# Mutating a minibinder against an HxlR family regulator

The surface this binder covers is mostly helical. It includes a hydrophobic patch near the target's N-terminus and a stretch of its C-terminal helices, with lysine and arginine side chains around the edges. The target is a bacterial DNA-binding transcriptional regulator of the HxlR family, and the binder is an 80-residue helical protein. Every structure and binding outcome described here is computed, not measured.

Target sequence: MLDQIGSKWAVLVMGELGRHGARRFTELRQHLGGISEKMLTQTLRTLERDGLILRTVYPEAPIRVEYELTPLGQTLRGPLKALTEWSTQHIEEVVDARQKYDERTRK

Starting binder: SEEEEEEEELYAEFDFIIVQLLTADIIDEIEEAGGDKKKKKKLKKKIRLVMRYIDTSPHADDPVFIQAKKQLKKLLKELN

In silico complex, binder last:
């Protein structure tokens, strides 16, 4: 499970890149509140190794680095949007179910 | 007991993913709503639902969820 700590951040990084396009490291950190620099670095490396994002280095002064979804990574936008839509439609039902369960199993 | 801790960790990861996806969606919807009072009212309701989702999570006191609720409260204030 320790190797999967970055897995939730992988989903969220791809979601951010899908919503907003190419992003710099600091922009990703700002939008993914709570992610550490170390965790974001590891997540981006994993996604790049998996072929889901492209890291582009522009040889400017100072050097500019951007990340964006590859065509393969773009295929995940649909599933992520569907999960978001499901959550929007059903989150209240989940909360209600949790409360009913807690009342039945209290103590 | 290690198996129970791993399962709880997995559930916390799922809840966190849901919260973050919904929060990102809310941020975009705020930008799209502009000054539309009807859309802002729906967004406030959605924000409150996400906060209740956090509160019913077994990991509501986890620092990542505390921070997530703080962000949602900030967004709620921006809609006023």
């Amino acid at each position: 499970m320790l190797d999967q700590i970055g897995s939730k951040w992988a989903v969220l990084v791809m979601g951010e890149l899908g919503r907003h396009g190419a992003r710099r490291f600091t922009e990703l950190r700002q939008h993914l509140g709570g992610i550490s620099e170390k965790m974001l670095t590891q997540t981006l490396r994993t996604l790049e190794r998996d072929g889901l994002i492209l890291r582009t280095v522009y040889p400017e002064a100072p050097i500019r680095v951007e990340y964006e979804l590859t065509p393969l990574g773009q295929t995940l936008r649909g599933p992520l949007k569907a999960l978001t839509e499901w959550s929007t439609q059903h989150i209240e039902e989940v909360v209600d179910a949790r409360q009913k369960y807690d009342e039945r199993t209290r103590k | 007991s290690e198996e129970e801790e791993e399962e709880e960790e997995l559930y916390a990861e799922f809840d966190f993913i849901i919260v973050q996806l919904l929060t990102a969606d809310i941020i975009d919807e705020i930008e799209e709503a502009g000054g539309d009072k009807k859309k802002k009212k729906k967004l406030k309701k959605k924000i409150r639902l996400v906060m209740r989702y956090i509160d019913t999570s077994p990991h509501a006191d986890d620092p990542v969820f505390i921070q997530a609720k703080k962000q949602l409260k900030k967004l709620l204030k921006e809609l006023n």

At the start, the binder's first helix lies across target Lys8, Leu12, Arg19 and Leu83, while its second meets the stretch from target Thr88 to Arg98. All mutations are in the binder. Each design is made from and compared with the current lead, initially the starting binder.

## D25K, L49I, Y53S and Q67R

These mutations are expected to hurt binding badly, and no reliable complex emerges. In the lead, binder Asp25 pairs with target Arg19, and binder Tyr53 rests on target Ile91, Val94, Val95 and Arg98. Reversing that charge and shrinking that ring are both plausible causes, though the mutations cannot be separated.

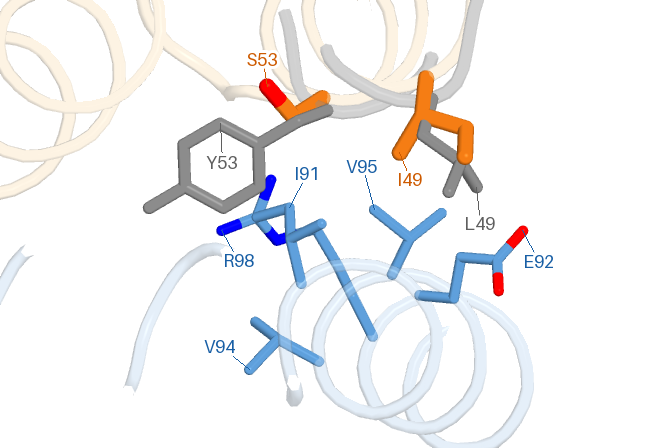
Binder mutations Y53S and L49I beside target Ile91, Glu92, Val94, Val95 and Arg98, with old side chains gray, new ones orange and target residues blue. These views use one predicted model apiece and draw its polar contacts as dashes; the discussion ignores those that don't recur across predictions.

## Y11Q, Q20H, A24D and L49I

This set is expected to help greatly, and it becomes the current lead. In the first helix, binder His20 keeps glutamine's contact with target Leu12 and adds a hydrogen bond to target His31. Binder Asp24 also bonds to that histidine and forms a salt bridge with target Arg19, which alanine could not do. Binder Ile49 sits against target Ile91 and Glu92 as leucine did, and binder Gln11 only grazes target Arg98. The added polar contacts may explain the gain, but no mutation is tested alone.

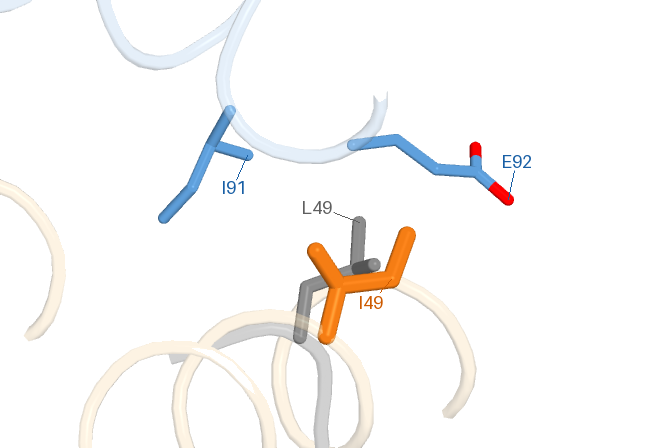
Binder mutation L49I beside target Ile91 and Glu92.

## F16N and I17T

A large loss is expected from F16N with I17T. Binder Phe16 lies against target Lys8, Trp9 and Leu12, and binder Ile17 against target Lys8 and Val11. Asparagine holds no lasting contact, while threonine touches target Leu12 instead. Small polar side chains probably cover this largely nonpolar patch poorly.

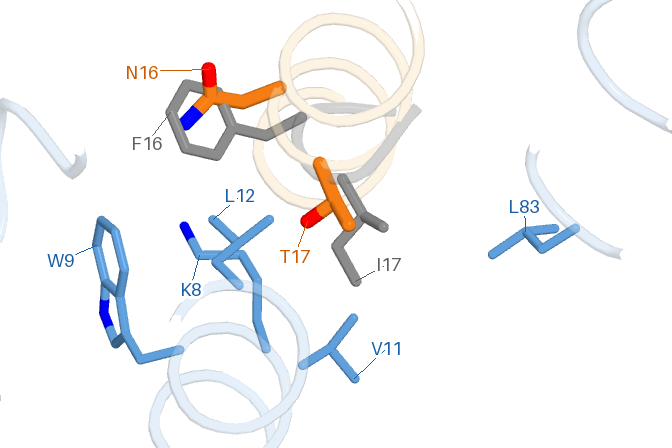
Binder mutations I17T and F16N with target Lys8, Trp9, Val11, Leu12 and Leu83.

## L10N and E13V

Together, these are expected to hurt. Binder Leu10 only brushes target Asp3, so asparagine gives up little at the interface. At binder position 13, valine still touches target Lys8 but cannot form glutamate's salt bridge, which seems the likelier cost.

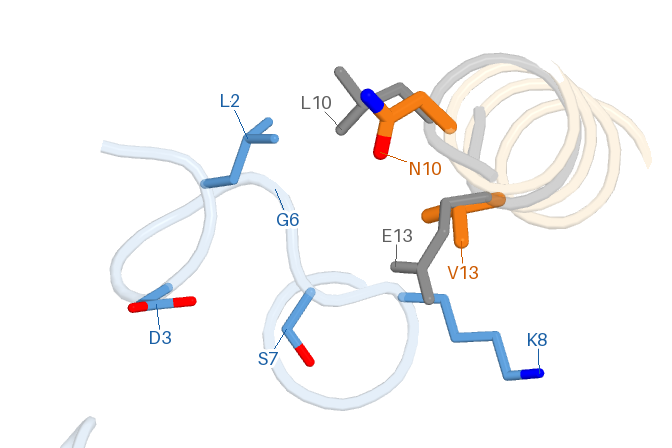
Binder mutations E13V and L10N near target Leu2, Asp3, Gly6, Ser7 and Lys8.

## D15G, L22Y, S57Q and Q67W

This design is expected to hurt severely, leaving the binder's placement uncertain. Glycine removes the charge that pairs binder Asp15 with target Arg98, and may loosen the first helix. Tyrosine could crowd the spot where binder Leu22 meets target Ser87 and Thr88, as could tryptophan where binder Gln67 meets target Gly33. Binder Ser57 has little contact to lose.

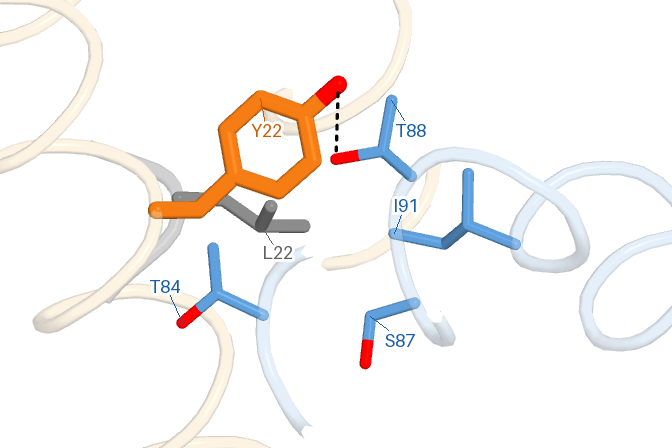
Binder mutation L22Y beside target Thr84, Ser87, Thr88 and Ile91.

## E13Q, H20T, L21A and I49F

The combination is expected to hurt a great deal, and it yields no dependable pose. It neutralizes the binder's partner for target Lys8, shortens the side chains reaching target His31 and Leu83, and puts a larger ring at the position facing target Ile91. Any of these could contribute.

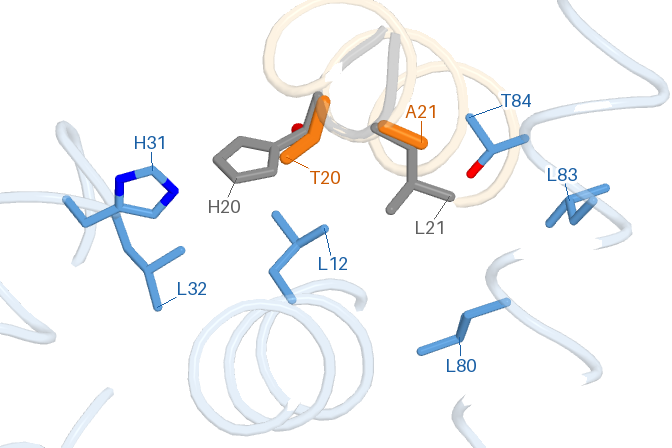
Binder mutations H20T and L21A, laid onto the earlier design's pose, with target Leu12, His31, Leu32, Leu80, Leu83 and Thr84.

## D24V and V64E

Little change is expected from this pair, so the lead stays. Binder Val24 still touches target Arg19 but loses aspartate's salt bridge and its hydrogen bond to target His31. In the third helix, binder Glu64 gains a salt bridge with target Lys8, where valine only skimmed target Trp9. The changes may offset each other, or neither may matter much.

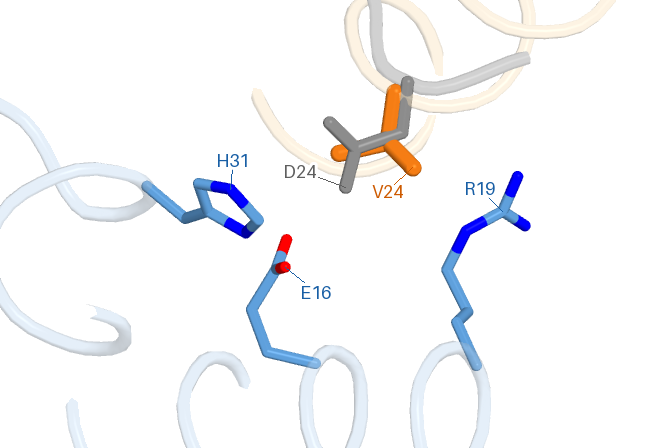
Binder mutation D24V with target Glu16, Arg19 and His31.

## E6R and L10M

These mutations are expected to make no real difference. Neither glutamate nor arginine at binder position 6 engages the target, and methionine gives up only leucine's faint touch on target Asp3. This early part of the first helix appears peripheral, and the lead is kept.

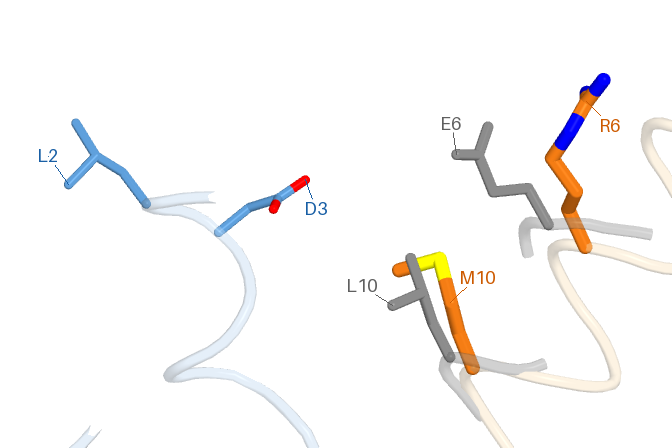
Binder mutations E6R and L10M near target Leu2 and Asp3.

## H20M and D28F

H20M with D28F is expected to hurt. Binder Met20 reaches target Trp9 and Leu12 but drops the hydrogen bond to target His31. Binder Phe28 leans on target Arg19 and His20 in place of aspartate's salt bridge to that arginine. Binder Asp25 picks up the arginine, while binder Phe16 slips off target Leu12. The new nonpolar contacts apparently do not repay these losses.

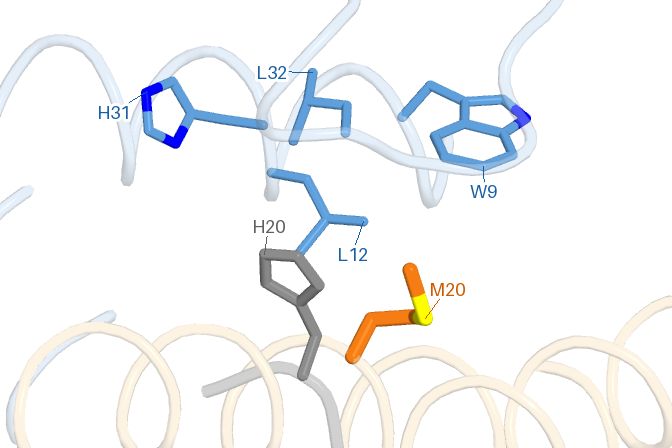
Binder mutation H20M with target Trp9, Leu12, His31 and Leu32.

## D25Q and Y53G

Here the mutations are expected to hurt sharply. Binder Gln25 stays against target Thr84 and adds a hydrogen bond to target Thr88. Binder Gly53, however, offers only a backbone hydrogen bond to target Arg98, leaving target Ile91, Val94 and Val95 without the tyrosine ring. That missing cover is the likely cause, perhaps compounded by glycine's poor fit in a helix.

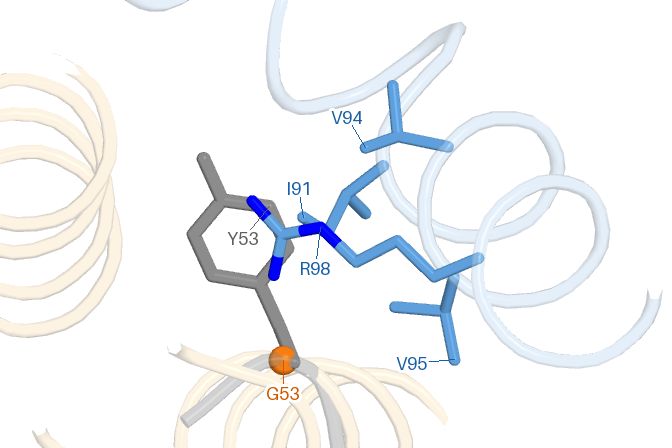
Binder mutation Y53G beside target Ile91, Val94, Val95 and Arg98.

## E9I and K46F

This pair is expected to help, and it takes over as the current lead. In the second helix, binder Phe46 keeps lysine's contact with target Thr88 and extends onto target Ile91, a good match for an aromatic ring. Binder Ile9 lightly touches target Met1, Leu2 and Ile5, where glutamate made no steady contact. Nearby, binder Ala12 now meets target Leu2, and binder Glu13 gains contact with target Ile5 and a hydrogen bond to target Ser7. The benefit could come from either site or both.

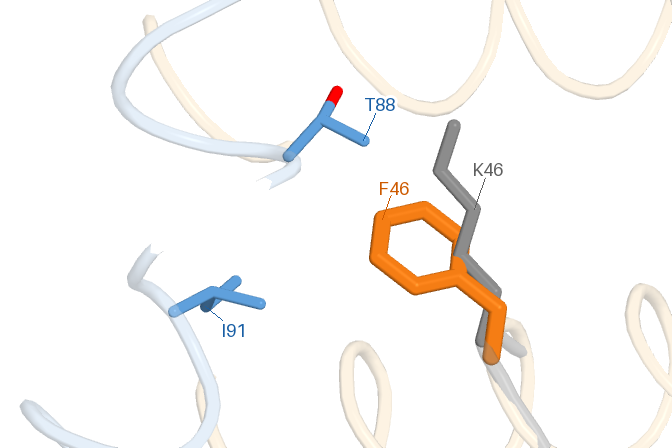
Binder mutation K46F beside target Thr88 and Ile91.

## E13D, D15T, Y53D and F65Y

These changes are expected to hurt heavily, and the model finds no convincing complex. Aspartate shortens binder Glu13's reach toward target Ser7 and Lys8, and threonine removes a charge facing target Arg98. Binder Asp53 would bring a carboxylate to the nonpolar patch that tyrosine covers. F65Y adds a hydroxyl to the ring touching target Leu2.

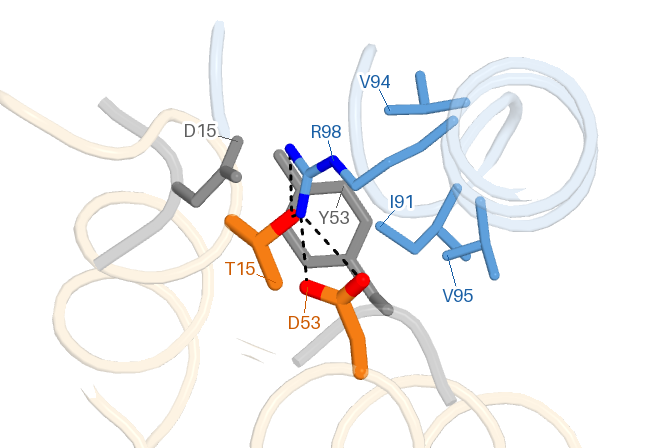
Binder mutations Y53D and D15T with target Ile91, Val94, Val95 and Arg98.

## D15I and D25E

Predicted binding falls with this pair, which is expected to hurt. Binder Ile15 hardly reaches target Arg98, where aspartate formed a salt bridge. Binder Glu25 keeps its charge but lies against target Thr84 instead of pairing with target Arg19. Some packing improves elsewhere, yet binder Arg52 also loses its bridge to target Asp96. The lost charge pairing probably outweighs the gains.

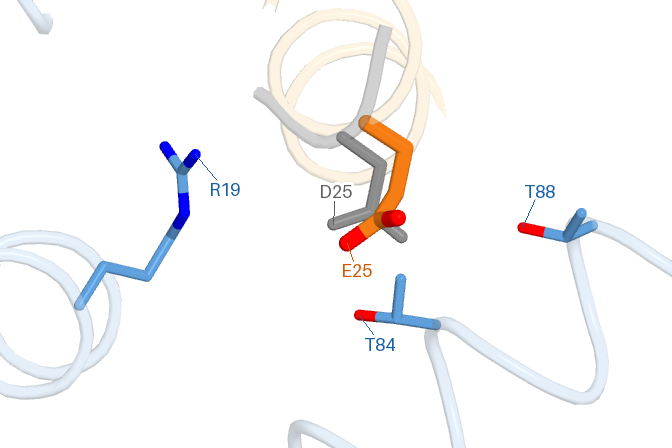
Binder mutation D25E with target Arg19, Thr84 and Thr88.

## E13K, I18L, Y53L and Q67Y

A steep drop is expected from this set, which gives no trustworthy pose. Binder Lys13 would face the like charge of target Lys8, and leucine at binder position 53 is smaller than the ring it replaces. I18L reshapes the contact with target Leu83 and Ser87, while Q67Y removes the amide that bonds to the backbone of target Gly34. Their separate effects are unknown.

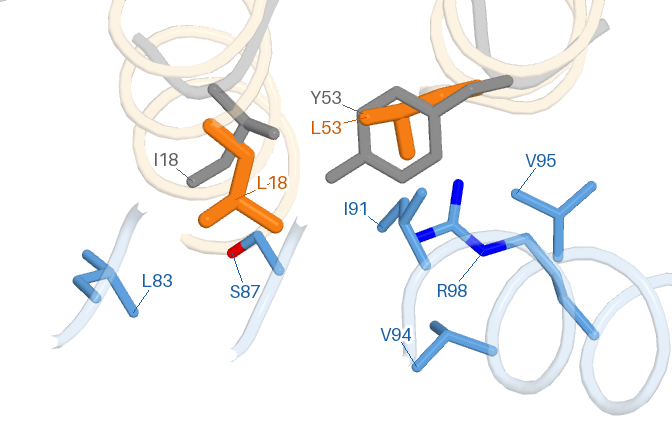
Binder mutations Y53L and I18L with target Leu83, Ser87, Ile91, Val94, Val95 and Arg98.

## E13D and Y53R

This design is expected to hurt markedly, with no binding position reliably predicted. Aspartate keeps binder Glu13's charge but may fall short of target Ser7 and Lys8. Arginine replaces binder Tyr53 with a flexible, positive side chain next to target Arg98. Either could account for the loss.

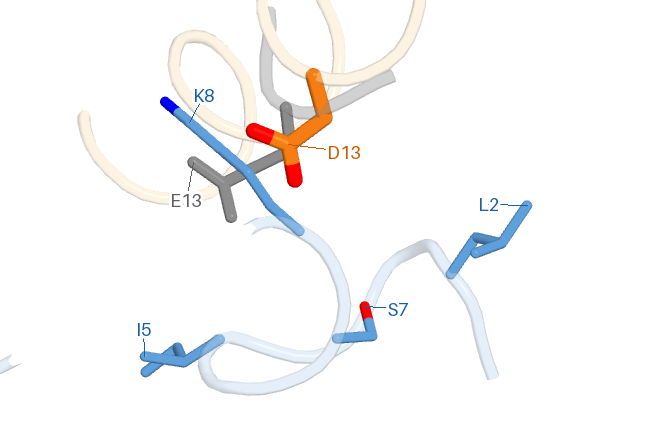
Binder mutation E13D near target Leu2, Ile5, Ser7 and Lys8.

## D24N and T56Y

The expected effect is about neutral, and the lead is unchanged. Binder Asn24 gives up the salt bridge to target Arg19 but turns a like-charge encounter with target Glu16 into a hydrogen bond. Binder Tyr56 spreads over target Val95, Arg98 and Gln99, whereas threonine engaged just the arginine. Binder Asp25 also loses its bridge to target Arg19, so gains and losses may balance.

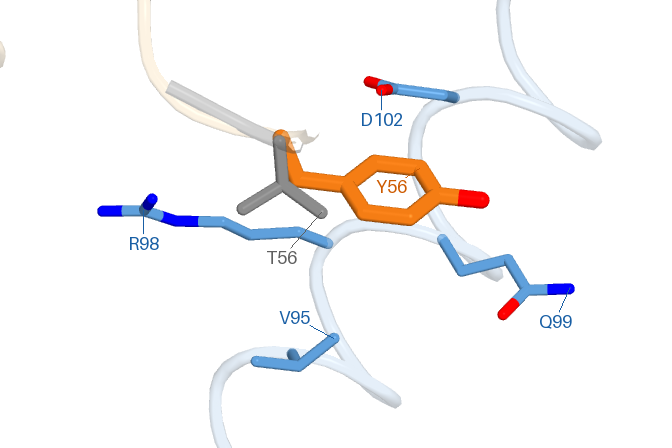
Binder mutation T56Y with target Val95, Arg98, Gln99 and Asp102.

## The final design

The best design carries Y11Q, Q20H, A24D and L49I, together with E9I and K46F. It is predicted to bind far better than the start, with a confidently modelled interface.

Final binder: SEEEEEEEILQAEFDFIIVHLLTDDIIDEIEEAGGDKKKKKKLKKFIRIVMRYIDTSPHADDPVFIQAKKQLKKLLKELN

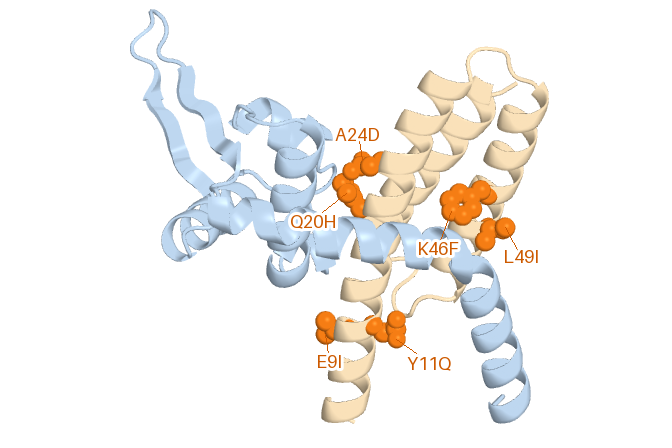
The whole final complex, with the target pale blue, the binder pale orange and side chains that differ from the start as orange spheres.

## What this target wants from a binder

The predictions favor large nonpolar side chains on both hydrophobic patches. Binder Phe16 and Ile17 cover the area around target Lys8, Trp9, Val11 and Leu12, while binder Phe46, Ile49 and Tyr53 cover target Ile91 and its neighbors. Binder Ile18 and Leu22 fill the space between, against target Leu83, Ser87 and Thr88. Every design that replaces Tyr53 is predicted to be far worse, although each carries other mutations too.

Around these patches, the predictions favor acids facing the target's basic residues: binder Glu13 for Lys8, Asp15 for Arg98, and Asp25 and Asp28 for Arg19. Histidine is the preferred residue among those tried at binder position 20, near target Leu12 and His31. Binder positions 6, 10, 24, 56 and 64 appear more tolerant.

Since the mutations come in groups, these assignments remain inferences. They argue against shrinking the central hydrophobic residues or making them polar, against neutralizing or reversing the acids at binder positions 13, 15, 25 and 28, and against assuming that aspartate and glutamate are interchangeable.